Changing a nanobody's side chains against a DUF86 domain-containing protein

The target was a DUF86 domain-containing protein from a Gemmatimonadota bacterium, and the sequence used may represent one domain of it. The binding site lay mostly on helices and mixed acidic side chains with nonpolar patches. The binder was a nanobody (VHH) of 113 residues. No binding was measured; all structures and outcomes here are computed predictions.

Target sequence: MGADFSNLLLELDQLESELEAIRVVVDEGQEMYAAAPTAREAALRHLEMAMRHVLDSAWSLIEESQWEEPEDGLDAIEILAEEDVLPGPLAVSLIGLAEYATEHGESAGWDADAEESYERLSEAVDSLAEYQEYLHQYLKELG

Starting nanobody: QVQLQESGGGLVQPGGSLRLSCAASGTTVSRSAMGWYRQAPGKERELVASILGRSKIYYAESVEGRFTISRDNVKNTLYLQMNSLKPEDTAMYYCRDIRRNSWGQGTQVTVSS

Modelled complex:
């Protein structure tokens, strides 16, 4: 009768794929990013998918831990912070990135400002890697 | 539409205190993830303190024990009590509604003899 984290681990694997795609674009640098509108659009779609995996994995952990059911995906991040799975600054970053991704990840979104979007993608690379690390460490300690 | 207005900045001597206020409209401070940020000249804007919608509070290491974030649900206002101020605390201080990515215009804090 143990908790089943297989769905959570699948979400984290998919998150890692999205993170690596974003990292490639960020690692080319701000000037290359600003000059490449197709790469910018692709990177923002990767951010949207990455944030969906963050929210879904957070929800899965909450469900398997039998904690209070979240009101929405952003509340799931706050619950992880309340349970000390995530540090506060990381939760703050993830909440802001999730809102940014929703605003700019849909087809109805306009071209995001290249400077702002590069800064948000750079933040995402760090925060998503940190999220992966905290989630994996938490699961390791449960085991 | 979220509107945030900071106040309470000023010139203060080292060791002094200031209380910053952030009056909000278009959002409910007690249910929102809110933060105080600062930006010193030539430096990147940094998170100083945050309070999440579920009231979890976090502080930057450089201000731990000296600054206190709080909110007044009736006045819909976020506060930053800053004690034992140092010259290194000199910066423009900004209030942010994190979920809405809304920023105030900032209030200047200058710590100088």
């Amino acid at each position: 009768m143990g908790a089943d984290f297989s769905n959570l681990l699948l979400e984290l694997d998919q998150l890692e794929s999205e993170l690596e795609a974003i990292r490639v674009v960020v690692d080319e640098g701000q000037e290359m990013y600003a000059a490449a509108p197709t790469a910018r659009e692709a990177a923002l779609r990767h951010l949207e998918m990455a944030m969906r995996h963050v929210l879904d994995s957070a929800w899965s952990l909450i469900e398997e831990s039998q904690w209070e059911e979240p009101e929405d995906g952003l509340d799931a991040i706050e619950i992880l912070a309340e349970e000390d799975v995530l540090p506060g600054p990381l939760a703050v970053s993830l909440i802001g990135l999730a809102e940014y991704a929703t605003e700019h990840g849909e087809s109805a979104g306009w071209d995001a400002d290249a400077e702002e979007s590069y800064e948000r993608l750079s933040e995402a690379v760090d925060s998503l890697a940190e999220y992966q690390e905290y989630l994996h460490q938490y699961l390791k300690e449960l085991g | 539409q979220v509107q945030l207005q900071e106040s309470g900045g000023g010139l203060v001597q080292p060791g002094g205190s200031l209380r910053l206020s952030c009056a909000a409209s278009g959002t409910t401070v007690s249910r929102s993830a809110m933060g105080w940020y600062r930006q010193a000249p030539g430096k990147e804007r940094e998170l100083v303190a945050s309070i999440l919608g579920r009231s979890k509070i976090y502080y930057a290491e450089s201000v731990e024990g000296r600054f206190t974030i709080s909110r007044d649900n009736v006045k819909n206002t976020l506060y930053l009590q800053m004690n034992s101020l140092k010259p290194e605390d000199t910066a423009m201080y900004y209030c942010r509604d994190i979920r809405r990515n809304s920023w105030g215009q900032g209030t200047q804090v200058t710590v100088s003899s």

Residues are numbered sequentially along each chain, without an antibody numbering scheme. In the starting model, the nanobody's CDR2 loop met target residues from Glu68 to Pro89, including a salt bridge from its Lys56 to target Asp84. CDR3 reached from target Asp72 and Leu74 across to Val92, Ile95 and Glu99, and framework Leu47 rested on target Pro89. Each trial altered the running best, initially this starting design, and was compared with it.

1. Assessment of S55Y against the target placed it far below the running best in predicted binding. Binder Ser55, in CDR2, had made no lasting contact with the target, and with tyrosine there the complex could not be modelled reliably. No lost contact explained this. A bulky ring may have disturbed the loop between binder Arg54 and Lys56, both of which formed salt bridges. Ser55 stayed.

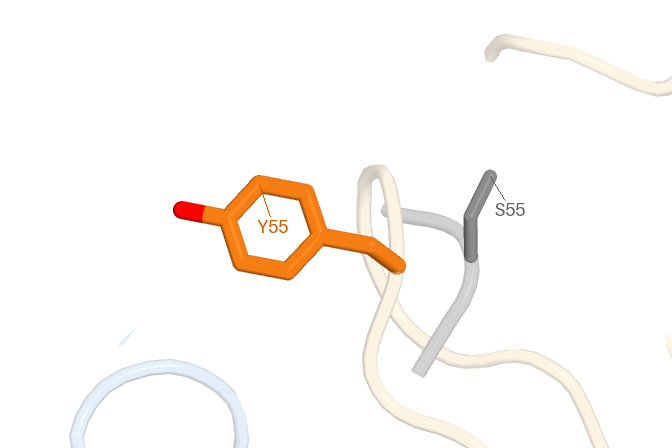
S55Y is shown with the old side chain in gray and the new one in orange; target residues, blue in these close-ups, are too distant to appear here. Each close-up shows one of several predicted models, with close polar atoms joined by dashes; only those that persist from model to model count as bonds in the text.

2. R99K appeared to impair predicted binding to the target. In CDR3, binder Arg99 had formed salt bridges with target Asp72 and Glu99 while lying against Leu74, Ile95 and Glu99. The lysine variant had no dependable placement. Lysine keeps the positive charge but lacks arginine's broad, flat end, so the result suggested that charge alone was not enough here. The change was dropped.

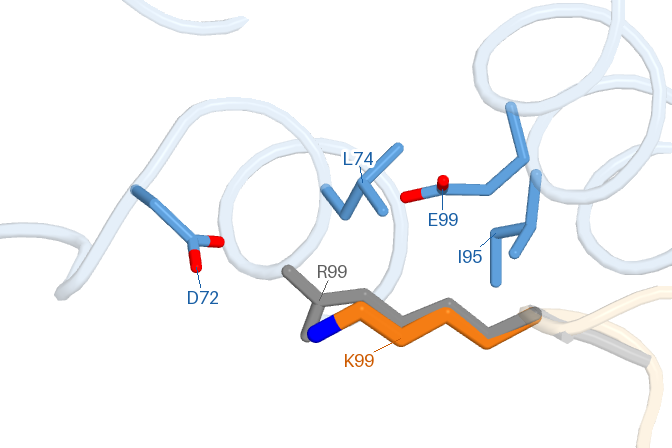
R99K, overlaid on the earlier design's pose, is shown with target Asp72, Leu74, Ile95 and Glu99.

3. The modelled interaction between the target and the R54K, S55D variant suffered. Binder Arg54, in CDR2, had paired with target Glu68 and Asp75, made a backbone hydrogen bond to Glu78, and nestled against Glu78, Ile79 and Glu82. Its neighbor Ser55 had no regular partner. The variant's position on the target was uncertain. Lysine may have spanned the acidic cluster less well, or the new aspartate may have been repelled by it. Neither change was kept.

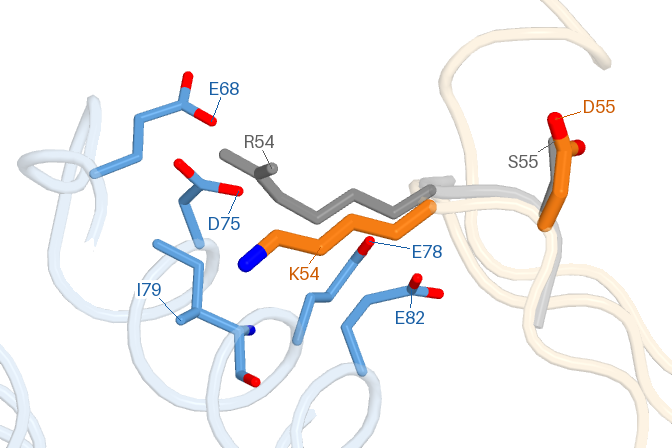
R54K and S55D, overlaid on the earlier pose, are shown with target Glu68, Asp75, Glu78, Ile79 and Glu82.

4. S55R with R99P was predicted to be strongly affinity-reducing, and no reliable complex emerged. Proline could not reproduce the long reach of binder Arg99 to target Asp72, Leu74, Ile95 and Glu99, and it would also constrain the CDR3 backbone. Arginine at binder position 55 suited the site's overall charge, but it put a large side chain where serine had made no steady contact. Either could have been responsible, and both were discarded.

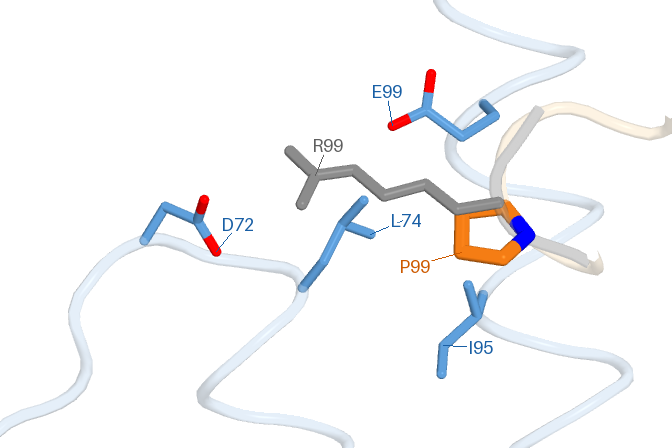
R99P, overlaid on the earlier pose, is shown with target Asp72, Leu74, Ile95 and Glu99.

5. Predicted binding with Y58Q worsened. Binder Tyr58, in CDR2, had hydrogen-bonded to the backbone of target Ala81 and lain across Gly88 and Pro89. With glutamine, the model did not settle on a clear arrangement. Glutamine can also form hydrogen bonds, so the missing ring was the likelier cause: glycine leaves backbone exposed, and proline stacks well against aromatic faces. Tyrosine remained.

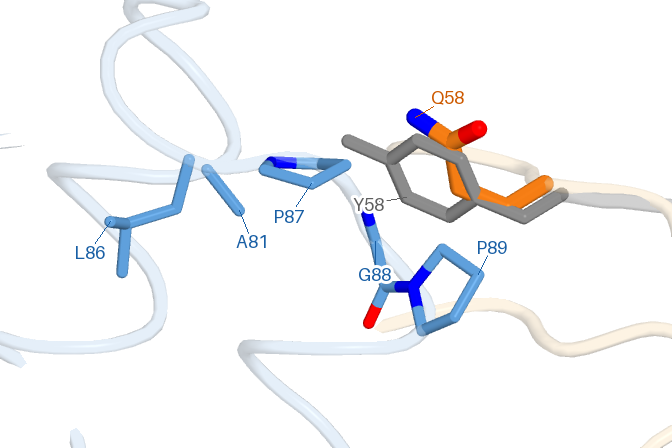
Y58Q is shown with target Ala81, Leu86, Pro87, Gly88 and Pro89.

6. In models of the complex, the G53N, I98Y variant bound far less favorably than the running best. Binder Gly53, in CDR2, had made a backbone hydrogen bond to target Glu78, while Ile98, in CDR3, had met Val92 and Ile95. The variant could not be placed with confidence. Tyrosine may have been too long for that nonpolar patch, although this trial alone could not separate its effect from the asparagine's. The pair was set aside.

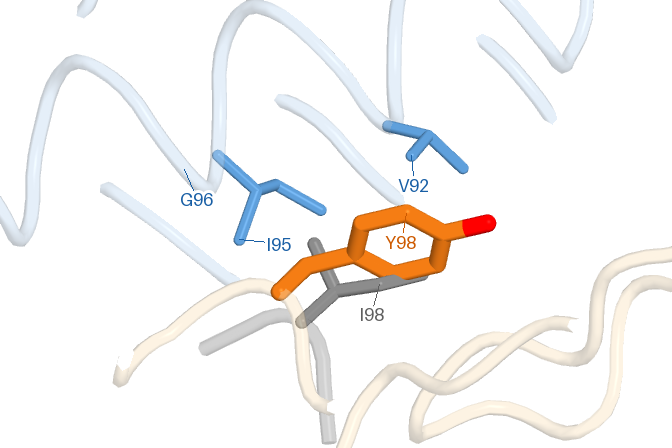
I98Y is shown with target Val92, Ile95 and Gly96.

7. A33M with R99H came out well below the running best in computed binding, with no trustworthy binding geometry. Binder Ala33, in CDR1, had only grazed target Glu78, and methionine may have needed more room than was available. At binder position 99, the short and mostly neutral histidine was unlikely to preserve arginine's salt bridges or its reach to target Leu74 and Ile95. Neither change went forward.

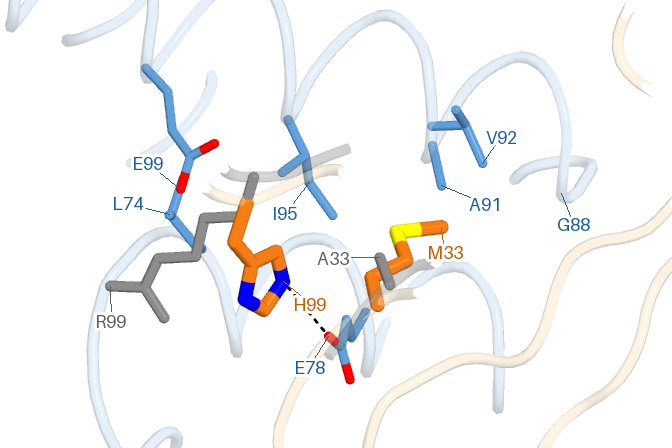
R99H and A33M are shown with target Leu74, Glu78, Val92, Ile95 and Glu99, among others.

8. L52S with Y58L appeared to impair modelled binding severely. Binder Leu52, in CDR2, had lightly brushed target Glu78, Ala81, Ala91, Val92 and Ile95, and Tyr58 had covered Gly88 and Pro89. The variant's pose was unresolved. Serine may have left a gap beside a largely nonpolar surface, while leucine at position 58 offered neither a flat ring nor a hydrogen bond to target Ala81. The running best stood.

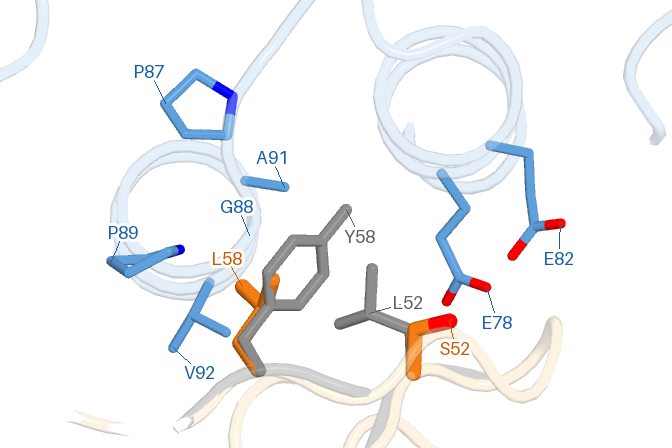
Y58L and L52S, overlaid on the earlier pose, are shown with target Glu78, Gly88, Pro89, Ala91 and Val92, among others.

9. The predicted interaction between the target and the Y58W, R96K variant benefited. Binder Trp58 lay on target Gly88 and Pro89, as tyrosine had, but without the hydrogen bond to Ala81. In CDR3, binder Lys96 remained close to the like charge of target Arg120, just as Arg96 had been. Tryptophan's broader face was a plausible source of the gain, though neither change was tested alone. Both were carried into the new running best.

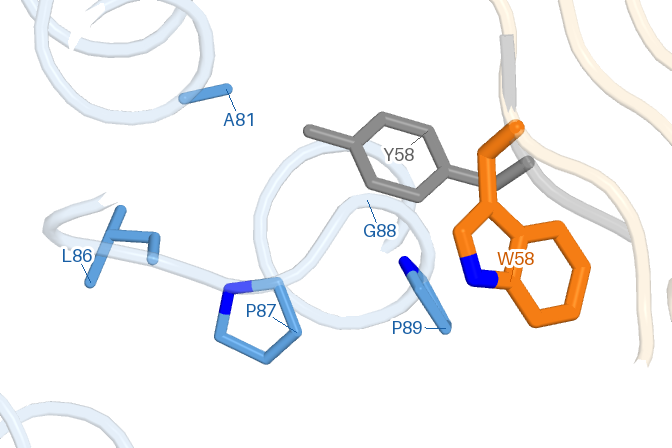
Y58W is shown with target Ala81, Leu86, Pro87, Gly88 and Pro89.

10. I98H was predicted to be strongly affinity-enhancing. Binder Ile98 had touched target Val92 and Ile95, whereas histidine touched only Val92. Other contacts shifted as well: binder Ala33 now met target Ile95, binder Asn101 settled against Gly96 and hydrogen-bonded to its backbone, and binder Leu47 lost a contact with Val92. The gain therefore seemed to come from a reseating of the interface, which a compact ring may have allowed where the longer tyrosine of trial 6 might not. His98 joined the running best.

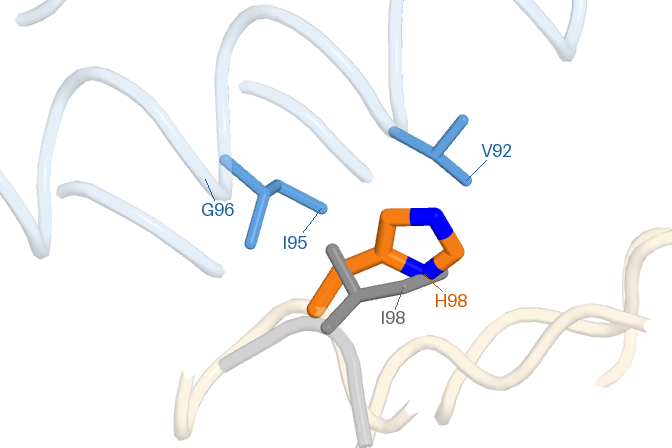
I98H is shown with target Val92, Ile95 and Gly96.

11. Computed binding with G53N and R99Y improved. Binder Asn53 kept glycine's backbone hydrogen bond to target Glu78. Binder Arg99 had by now been forming salt bridges with target Asp72 and Glu78 and touching Leu74. Tyrosine gave up those bridges but hydrogen-bonded to Glu78 and lay against both Leu74 and Ile95, while binder Ala33 lost its contact with Ile95. A long, flat side chain with a polar tip seemed to suit this mixed surface even without a charge, though the credit could not be divided. The result also made I98Y the likelier cause in trial 6. Both changes were adopted.

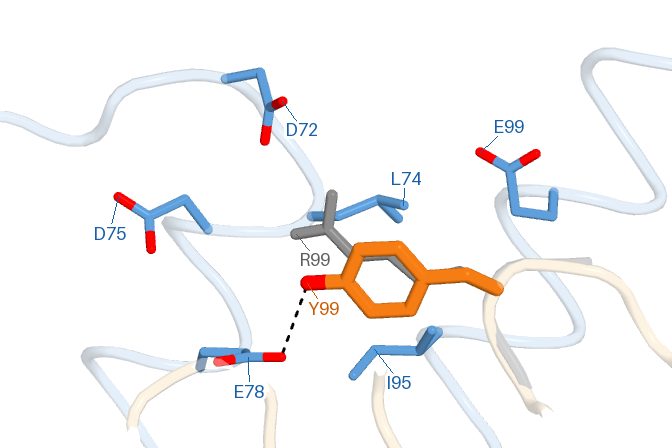
R99Y is shown with target Asp72, Leu74, Asp75, Glu78, Ile95 and Glu99.

12. In the modelled complex, the R54K variant bound less favorably than the running best. Binder Arg54 had been forming salt bridges with target Glu68, Asp75 and Glu82. Lysine retained only the bridge to Asp75, although the backbone hydrogen bond to Glu78 and the packing against Glu78, Ile79 and Glu82 survived. Made on its own, this change suggested that arginine's forked guanidinium group engaged the acidic cluster in a way that lysine's single amine could not. Arg54 was retained.

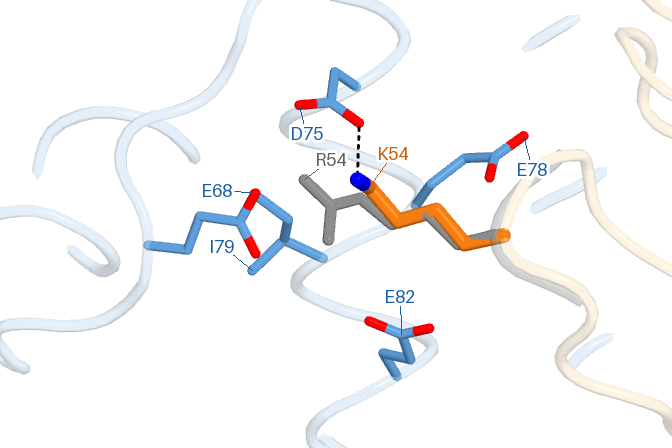
R54K is shown with target Glu68, Asp75, Glu78, Ile79 and Glu82.

13. Predictions for L52Y with N101S placed it far below the running best and gave no convincing pose. Binder Leu52 had rested against target Glu78, where a rigid ring may not have fitted. Binder Asn101, in CDR3, had lain on target Gly96 and hydrogen-bonded to both its backbone and Arg120. The shorter serine would probably have struggled to reach both. The two changes were dropped.

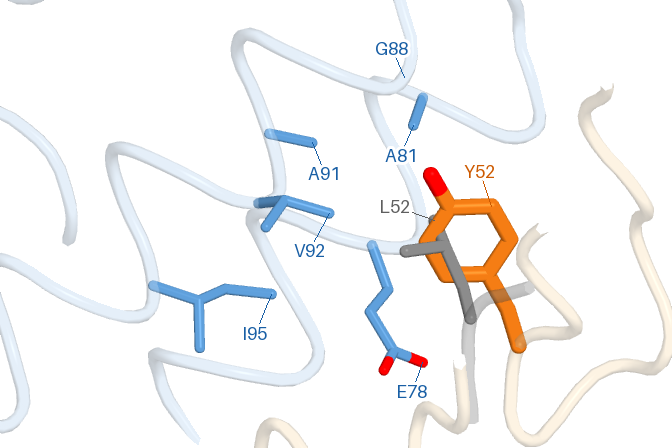
L52Y is shown with target Glu78, Ala81, Gly88, Ala91, Val92 and Ile95.

14. A33Y with L52F appeared to weaken predicted binding greatly. Binder Ala33 had sat just within reach of target Glu78, Val92 and Ile95, and Leu52 had leaned on Glu78. The variant's orientation was indeterminate. Two aromatic rings aimed at the same stretch of target may have crowded the interface, in keeping with the earlier pairs that enlarged position 33 or put a ring at 52. Neither was kept.

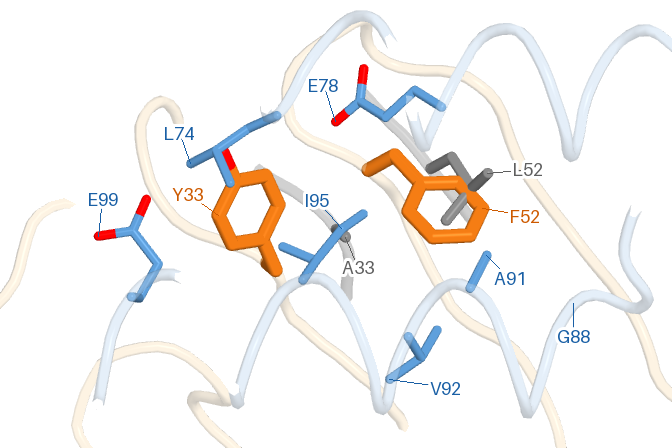
L52F and A33Y are shown with target Leu74, Glu78, Ala91, Val92 and Ile95, among others.

15. The computed interaction between the target and the L52N, N101S variant suffered badly, and the nanobody found no well-defined position. Asparagine replaced the nonpolar bulk that binder Leu52 had set against target Glu78, and serine again put the hydrogen bonds from binder Asn101 to target Gly96 and Arg120 at risk. Because N101S was shared with trial 13, it could have accounted for both results, but it was never tested alone. The running best was unchanged.

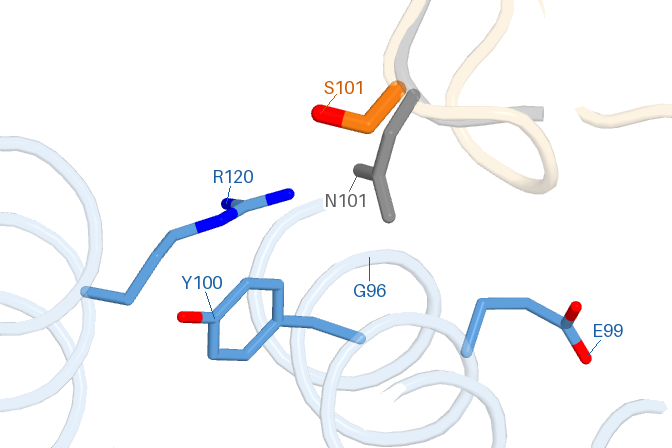
N101S, overlaid on the earlier pose, is shown with target Gly96, Glu99, Tyr100 and Arg120.

16. L52M with N53Q was predicted to be roughly affinity-neutral. Binder Met52 kept leucine's contact with target Glu78 and also reached Ala91. Binder Gln53 made the same backbone hydrogen bond to Glu78 as asparagine and glycine had, so that bond did not seem to need a particular side chain. Flexible, nonpolar methionine apparently filled leucine's space adequately. With no clear gain, the pair was not adopted.

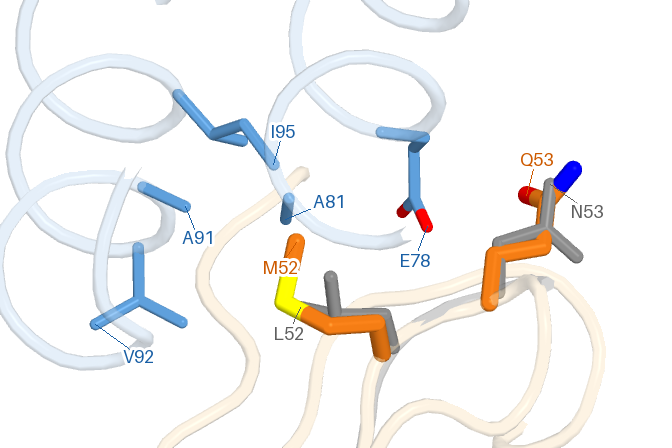
L52M and N53Q are shown with target Glu78, Ala81, Ala91, Val92 and Ile95.

17. Modelled binding with W58F worsened. Binder Trp58 had covered target Gly88 and Pro89, whereas phenylalanine met Ala81, Pro87 and Gly88 and no longer rested on Pro89. Together with the glutamine and leucine variants, this suggested that the position needed a ring extensive enough to cover Pro89, as tyrosine and tryptophan had done. Trp58 stayed.

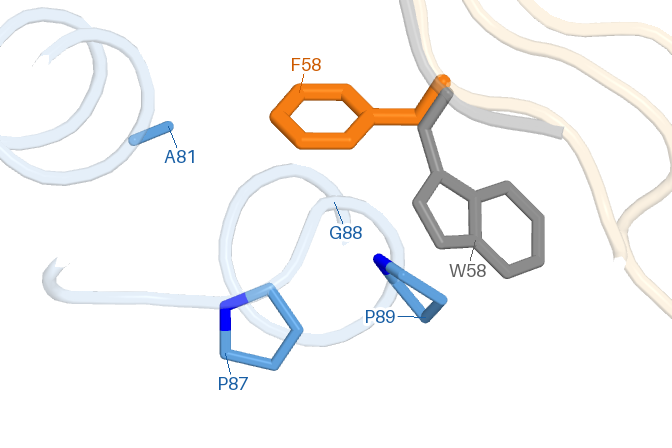
W58F is shown with target Ala81, Pro87, Gly88 and Pro89.

The best design overall came from trial 11 and carried G53N, Y58W, R96K, I98H and R99Y. Its predicted binding was far better than that of the starting nanobody, and its interface was modelled with confidence.

Final nanobody: QVQLQESGGGLVQPGGSLRLSCAASGTTVSRSAMGWYRQAPGKERELVASILNRSKIWYAESVEGRFTISRDNVKNTLYLQMNSLKPEDTAMYYCKDHYRNSWGQGTQVTVSS

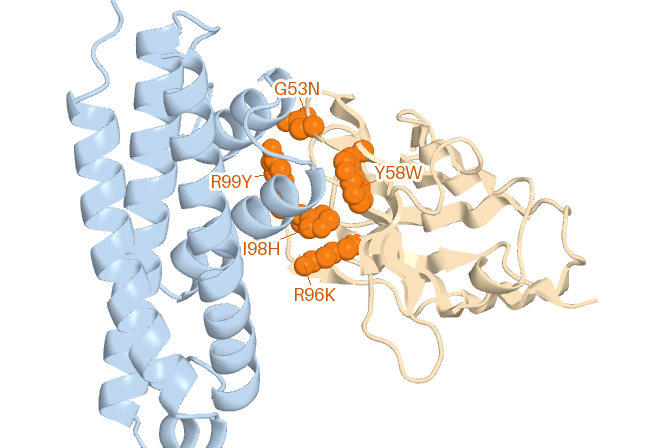
The whole final complex is shown with the target in pale blue, the nanobody in pale orange and the side chains that differ from the start as orange spheres.

Against this target, the predictions favored an interface carried by CDR2 and CDR3. In CDR2, they favored arginine at binder position 54, facing target Glu68, Asp75 and Glu82, and a broad aromatic side chain at 58, with tryptophan covering target Gly88 and Pro89. Position 52 accommodated leucine or methionine, and position 53 bonded to target Glu78 through its backbone. Binder Lys56 and Leu47 held their contacts with target Asp84 and Pro89, respectively, but were never varied.

In CDR3, the predictions favored histidine at 98, beside target Val92, which gave the largest gain from any one change. At 99 they favored a long side chain with a flat, polar end, with tyrosine meeting target Leu74, Ile95 and Glu78. Binder Asn101 appeared worth keeping for its hydrogen bonds to target Gly96 and Arg120. Binder Lys96 still sat near the like charge of Arg120, and no uncharged or acidic replacement was tried.

The models disfavored lysine in place of arginine at binder positions 54 and 99, glutamine or phenylalanine at 58, and tyrosine at 55. On the weaker evidence of paired changes, they also argued against enlarging Ala33, putting a ring or a small polar residue at 52, charging position 55, placing tyrosine at 98, and shortening the side chains at 99 or 101.